# Minibinder variants against an Imm33-like domain-containing protein

The target was an Imm33-like domain-containing protein from Bacteroidota. Its binding site spanned strands rich in aromatic and aliphatic side chains, bordered by loops carrying many acidic residues.

Target sequence: MTWKEYEEVQKQICKENGADWQATPPDFIIGLATNLDKTPIYGVRDVRSDKTSGWYIWSGEYSAADDFYKPVCAAHLVDLFPPIVHYLGLAEGWRFIIDKDGYEDIWYEQD

Starting design, a helical minibinder of 93 residues: GRRRGGGGRREEEYRRRFRRDSPEFKAFQRANLMLNILEEQLEEYGTEEQKEELERIRQEARESPFEEYPEIVEQLREMVREHPEAFPVFFEN

Structure prediction before any mutation:
């Protein structure tokens, strides 16, 4: 599946939730927690800047460790964690939580 | 916002964990990610002096409460502006 094809899935998720679609270019950086082997998986979209997409993604409990978020290009998530790619079109202020058994929660909060 | 598969307790618990979402915590997330981007760039393109400067900022961040992290983010941005040759990821077309 090409990145453009993933973007069409992202646009449909945005439409279903009343969100504007905000592109995440495939070369833009996502803050990805190491060891995404826990549940649930959380994502929040902060403001983008320069080559960062604004996405921060982690599982389980967050940590204040200074190496908690590693920079990962958005396109690399296709190989690492494909289900997350579908949410990357949600705009600033949008959050998602996903878990096993099909759990999904998508919502907006003002900062 | 749309919800699927949610029981009330799980939904409340998961969202409660998100409610630690303060401006200071967001600055922590930005600083944390930016420190790691800059470290990767300096491994490839940086001088030893620039690596030492980044380590000083990282150490300051470790010793700081979250409310000071907006200043940490600004120090990192200034380091990028002062050393464009070391951080090509931010300047390449």
């Amino acid at each position: 599946m090409t990145w453009k094809e993933y973007e069409e899935v992202q646009k449909q998720i945005c439409k279903e939730n009343g969100a504007d679609w905000q592109a995440t270019p495939p070369d833009f950086i996502i803050g990805l927690a190491t060891n995404l082997d826990k549940t649930p998986i959380y994502g929040v979209r902060d403001v983008r800047s320069d080559k960062t997409s604004g996405w921060y993604i982690w599982s389980g409990e967050y940590s204040a460790a200074d190496d908690f978020y590693k920079p990962v290009c958005a396109a690399h998530l296709v190989d690492l964690f494909p289900p997350i790619v579908h949410y990357l079109g949600l705009a600033e202020g949008w959050r998602f939580i996903i878990d096993k058994d099909g759990y999904e929660d998508i919502w907006y909060e003002q900062d | 916002g749309r919800r699927r598969g949610g029981g009330g307790r799980r939904e409340e618990e998961y969202r409660r964990r998100f409610r630690r979402d303060s401006p200071e915590f967001k600055a922590f997330q930005r600083a944390n990610l930016m420190l790691n981007i800059l470290e990767e760039q300096l491994e490839e393109y940086g001088t030893e002096e620039q690596k030492e400067e980044l380590e000083r900022i990282r150490q300051e961040a470790r010793e700081s409460p979250f409310e000071e992290y907006p200043e940490i983010v600004e120090q990192l941005r200034e380091m990028v502006r002062e050393h464009p040759e070391a951080f090509p990821v931010f300047f390449e077309n």

All structures and effects described here were predicted by computer models, and none was checked by experiment. Each mutant was compared with the parent sequence, meaning the best design up to that point.

## 1. R17E

Binder Arg17, in helix 1, rested against target Tyr42. Reversing its charge with R17E was predicted to leave binding about the same, and the change was not kept. Glutamate still met target Tyr42 and added hydrogen bonds to Trp58 and the Tyr62 backbone, but lost packing against target Tyr69 and Ala64 may have offset these gains.

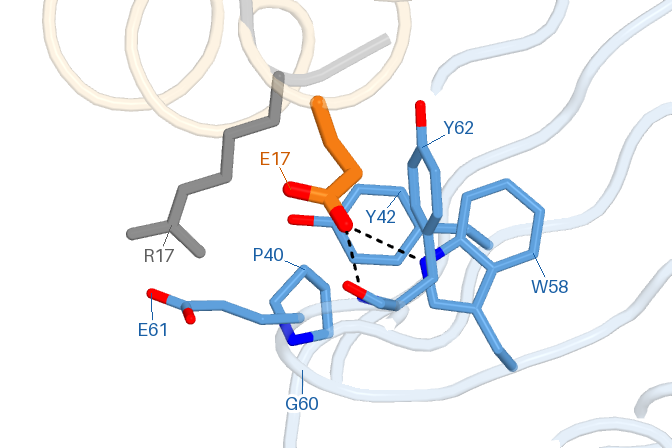
R17E, with the old side chain in gray, the new one in orange, and target residues including Tyr42, Trp58 and Tyr62 in blue. Dashes in these pictures mark polar contacts in a single prediction; only those that persist from model to model count as bonds in the text.

## 2. R2T and L33E

R2T replaced a binder loop arginine that contacted target Glu16, Asn17 and Ile106, while L33E replaced a helix 2 leucine seated on target Ile29, Gly31, Tyr56 and Pro71. Together they were predicted to weaken binding greatly and were dropped. The binder docked differently, with Thr2 grazing the target and Glu33 making no lasting contact. A charge probably suited the leucine's nonpolar patch poorly, although neither change was tested alone.

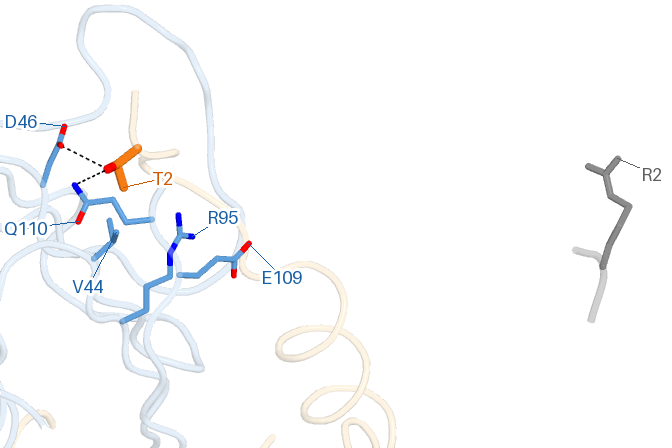
R2T near target Arg95 and Glu109, with the parent binder overlaid on the mutant's pose.

## 3. R2E and Y14G

R2E altered the same arginine, and Y14G removed a helix 1 ring that lay against target Pro40, Ile97 and Tyr103 and hydrogen-bonded to Asp99. This pair was predicted to weaken binding, so the parent sequence stayed. Binder Glu2 found no stable partner, and Gly14 only brushed target Ile97. Lost ring packing was a likely cause, though glycine's low helix propensity or the lost arginine contacts could have contributed.

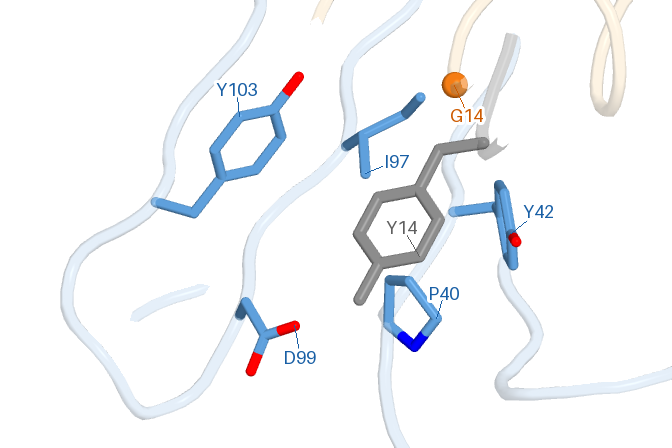
Y14G beside target Pro40, Ile97, Asp99 and Tyr103.

## 4. G1S and I37D

G1S changed the binder's first residue, which skimmed target Asn17, Ile106 and Trp107, and I37D changed a helix 2 isoleucine lying on target Ile29 and Pro71. The changes were predicted to weaken binding severely and were discarded. The mutant could not be placed reliably, so its contacts were unknown. The cost of burying aspartate against nonpolar side chains was a plausible but unproven explanation.

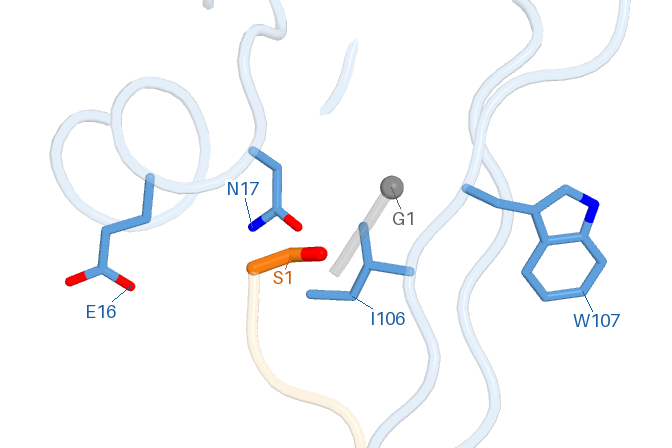
G1S near target Asn17, Ile106 and Trp107, with the mutant overlaid on the parent's pose.

## 5. R30V

In helix 2, binder Arg30 formed a salt bridge with target Asp46. R30V was predicted to weaken binding and was not retained. Valine scarcely reached target Tyr56, and salt bridges to target Glu16 and Arg95 also disappeared. The position appeared to need a long, positive side chain to reach the acidic loop.

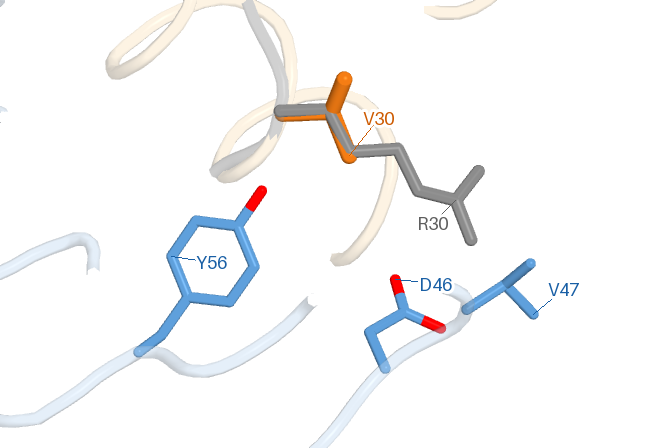
R30V with target Asp46, Val47 and Tyr56.

## 6. Q29R

Binder Gln29, also in helix 2, sat against target Tyr56 and Tyr69 and hydrogen-bonded to the latter. Q29R was predicted to strengthen binding, and this mutant became the parent sequence. Arginine kept both ring contacts without the hydrogen bond, while the binder's N-terminal loop lost backbone hydrogen bonds. Arginine's suitability for aromatic surfaces and acidic surroundings may have explained the gain.

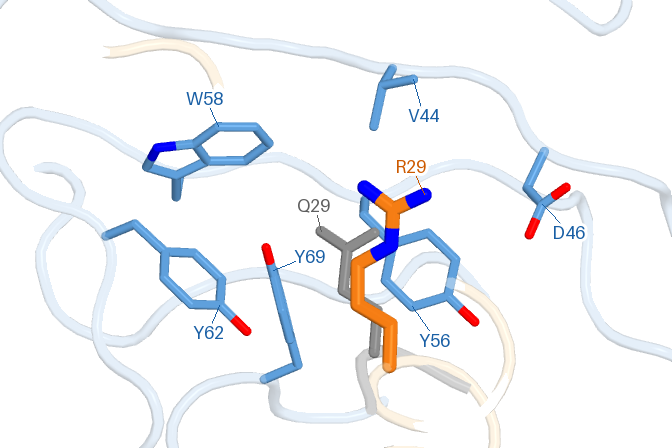
Q29R among target Asp46, Tyr56, Trp58 and Tyr69.

## 7. Y14I

Y14I exchanged the binder tyrosine that spanned target Pro40, Ile97, Asp99 and Tyr103 for a branched aliphatic residue. This single change was predicted to weaken binding sharply and was rejected. Isoleucine held only target Ile97, and binder Arg10 lost its packing against target Tyr103. Hydrophobicity alone seemed insufficient without the ring's reach and its hydrogen-bonding hydroxyl.

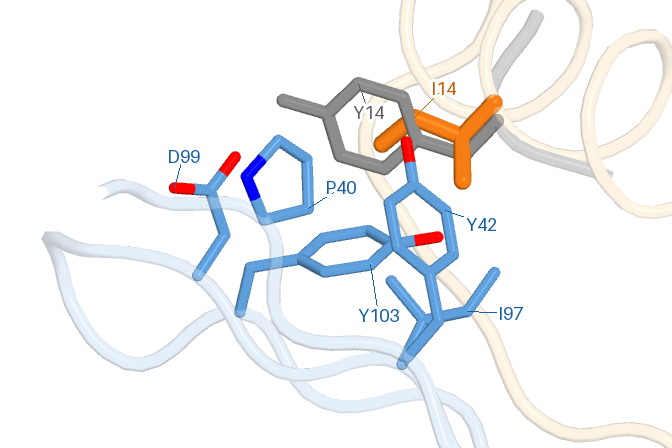
Y14I facing target Pro40, Ile97, Asp99 and Tyr103.

## 8. R15P

Binder Arg15, in helix 1, paired with target Asp105 and leaned on Trp107. Predicted binding was essentially unchanged by R15P, which was not kept. Proline settled against target Pro40, Ile97 and Tyr103, while binder Arg17 took over the old arginine's contacts. That rearrangement may have compensated for a residue that usually disrupts helices.

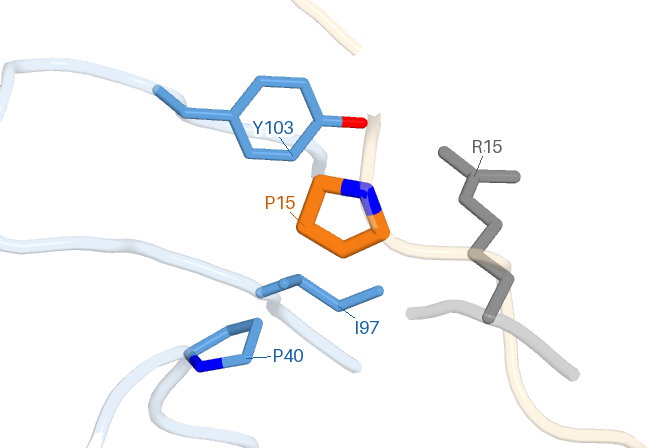
R15P by target Pro40, Ile97 and Tyr103, with the parent binder overlaid on the mutant's pose.

## 9. R17E and F91Y

In the parent sequence, binder Arg17 lightly touched target Tyr42 and Glu61, and Phe91 in the binder's C-terminal loop lay against target Asp50. Combining R17E with F91Y was predicted to strengthen binding, and both were carried forward. Glu17 packed against target Tyr42 and hydrogen-bonded to the Tyr62 backbone, whereas Tyr91 had no persistent contact. R17E alone had been neutral in an earlier background, so the gain could not be assigned to either change.

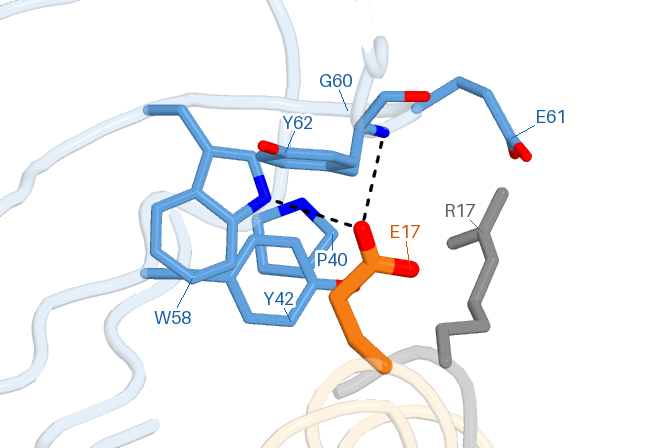
R17E alongside target Tyr42, Glu61 and Tyr62.

## 10. R4M

Binder Arg4, in the N-terminal loop, shared a backbone hydrogen bond with target Glu104. R4M made no appreciable difference to predicted binding and was set aside. Methionine lay against target Gly102 instead, perhaps trading one modest contact for another.

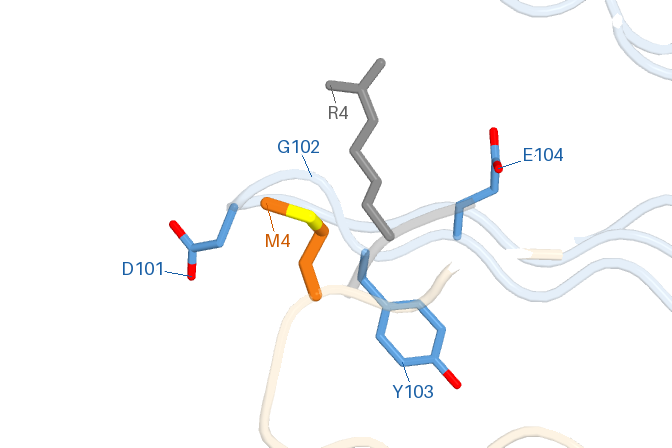
R4M next to target Gly102, Tyr103 and Glu104.

## 11. R3E

The neighboring binder Arg3 only grazed target Glu104. With R3E, binding was predicted to stay about level, and the parent sequence stood. Glutamate made no lasting contact, and binder Arg4 lost its backbone hydrogen bond, suggesting that this stretch contributed little.

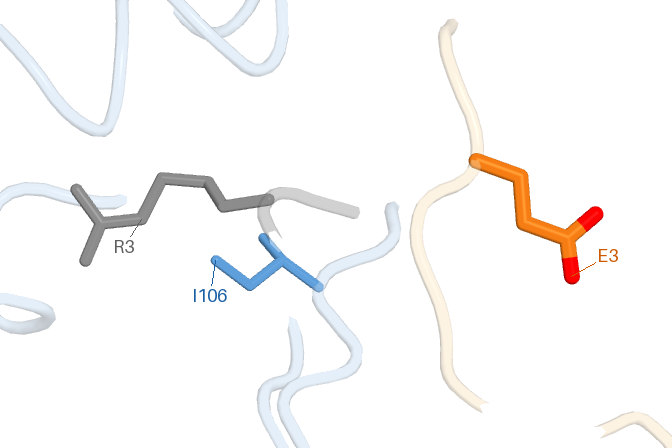
R3E and target Ile106, with the parent binder overlaid on the mutant's pose.

## 12. N32D and R62Y

N32D and R62Y altered two binder partners of target Asp66: Asn32 in helix 2 packed against it, and Arg62 in helix 3 formed a salt bridge. The combination was predicted to weaken binding greatly and was abandoned. The binder shifted, with Asp32 hydrogen-bonding to the backbone of target Asp67, Phe68 and Tyr69, and binder Tyr62 hardly reaching Asp66. Binder Asn36 and Arg58 also lost their bonds to that aspartate. Adding a negative charge and removing a positive one probably suited this acidic loop poorly, though their separate effects were unknown.

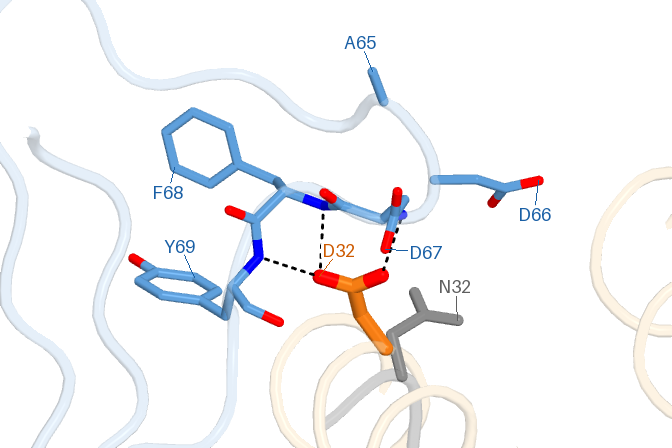
N32D beside the target loop from Ala65 to Tyr69.

## 13. G1V

Binder Gly1 made only glancing contact with target Asn17 and Ile106. G1V was predicted neither to strengthen nor to weaken binding appreciably, and was not adopted. Valine found no regular partner, consistent with a loosely held terminus.

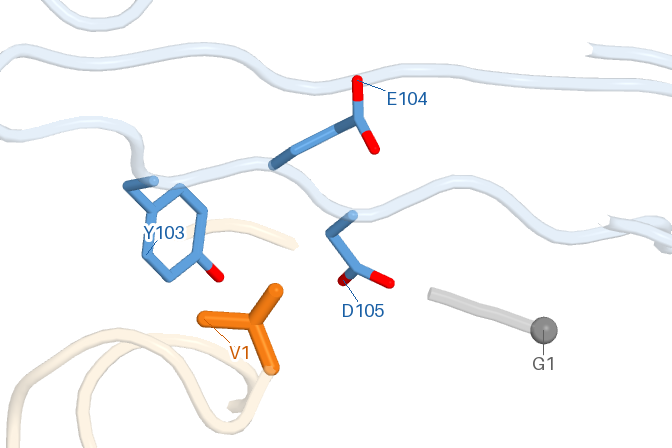
G1V near target Tyr103, Glu104 and Asp105, with the parent binder overlaid on the mutant's pose.

## 14. E92G

Near the binder's C-terminus, Glu92 made a backbone hydrogen bond to target Lys51. E92G was predicted to strengthen binding and entered the parent sequence. Glycine had no stable contact, so the contacts did not explain the gain. Removing a negative charge near target Asp50, or freeing the backbone, might have helped.

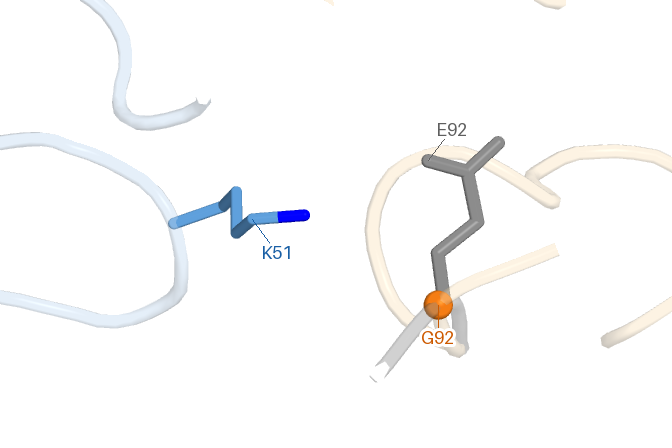
E92G with target Lys51.

## 15. R4Y

Binder Arg4 now formed a salt bridge with target Glu104. R4Y left predicted binding much as it was and was not carried forward. Tyrosine met the same glutamate through a hydrogen bond between backbones, an interaction that probably demanded little of the side chain.

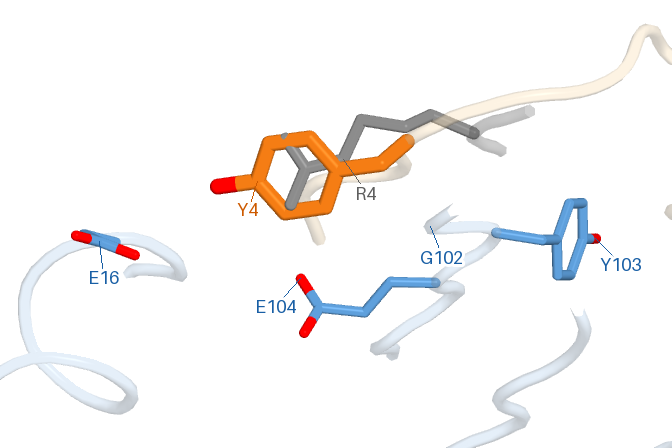
R4Y among target Glu16, Tyr103 and Glu104.

## 16. R2K

Binder Arg2 no longer had a consistent target contact. The conservative change R2K was predicted to have little effect on binding, and the parent sequence was retained. Lysine merely brushed target Glu16, suggesting that either positive side chain remained mostly in solvent.

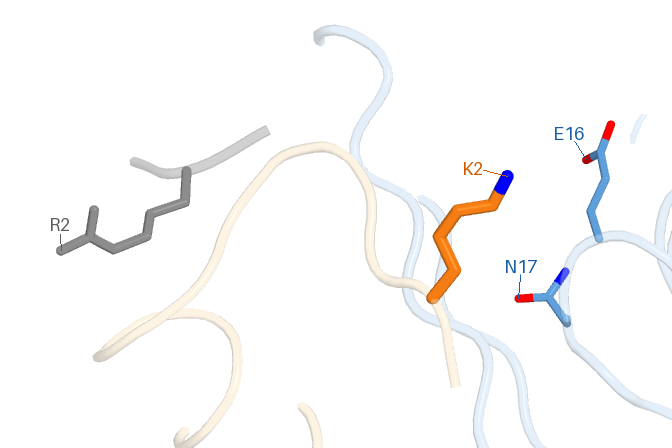
R2K near target Glu16 and Asn17, with the parent binder overlaid on the mutant's pose.

## 17. V89D

Binder Val89, in the C-terminal loop, hydrogen-bonded through its backbone to target Lys51. V89D was predicted to weaken binding by a large margin and was discarded. Aspartate scarcely touched that lysine, and packing against target Val47, Asp50 and Pro71 was lost elsewhere, although binder Glu17 gained contacts. The new charge may have unsettled the binder's loop or been repelled by target Asp50.

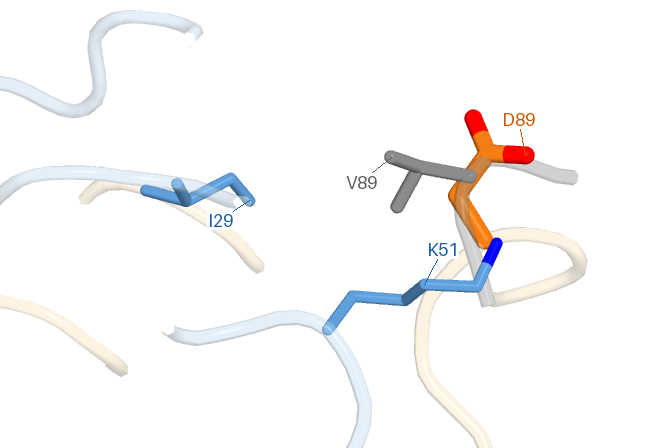
V89D beside target Ile29 and Lys51.

## Resulting design

The best design was mutant 14, carrying R17E, Q29R, F91Y and E92G. Together these changes were predicted to strengthen binding greatly over the starting design, and the interface was modelled with confidence.

Final sequence: GRRRGGGGRREEEYRREFRRDSPEFKAFRRANLMLNILEEQLEEYGTEEQKEELERIRQEARESPFEEYPEIVEQLREMVREHPEAFPVFYGN

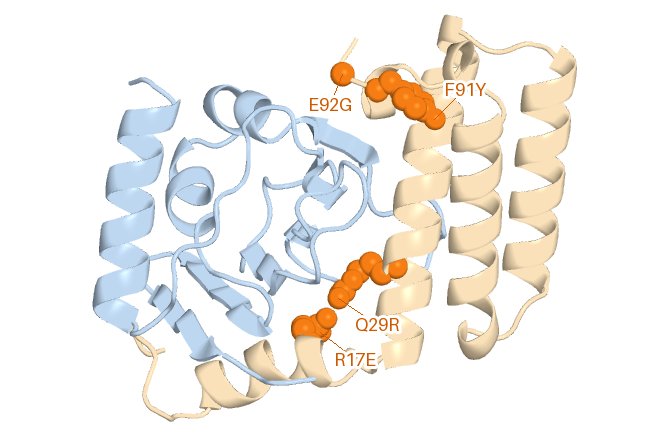
The whole final complex, with the target in pale blue, the binder in pale orange and side chains that differ from the start as orange spheres.

## What the target wanted from a binder

The predictions favored nonpolar packing on the target's strands. In binder helix 1, tyrosine at position 14 covered target Pro40, Ile97 and Tyr103 and hydrogen-bonded to Asp99, a role isoleucine could not fill. Binder Phe18, never varied, occupied a broad patch including target Tyr42, Val44, Trp58 and Trp107. In helix 2, aliphatic Leu33 and Ile37 covered the surface around target Pro71.

Around this core, the models favored long, positive binder side chains: Arg29 against target Tyr56 and Tyr69, and Arg30 paired with target Asp46. Binder Arg58 and Arg62 engaged target Asp66, supported by neutral Asn32 and Asn36, although none of these four was tested alone. Near the binder's C-terminus, valine was preferred to aspartate at position 89, and glycine to glutamate at 92. Binder Glu17 and Tyr91 were favored as a pair, while single changes at positions 1 to 4 mattered little.

The predictions argued against removing the binder's Tyr14 ring, replacing Arg30 with a short nonpolar residue, or placing an acidic residue at position 89. Acidic residues at binder positions 32, 33 and 37 also looked best avoided, although that evidence came only from paired changes.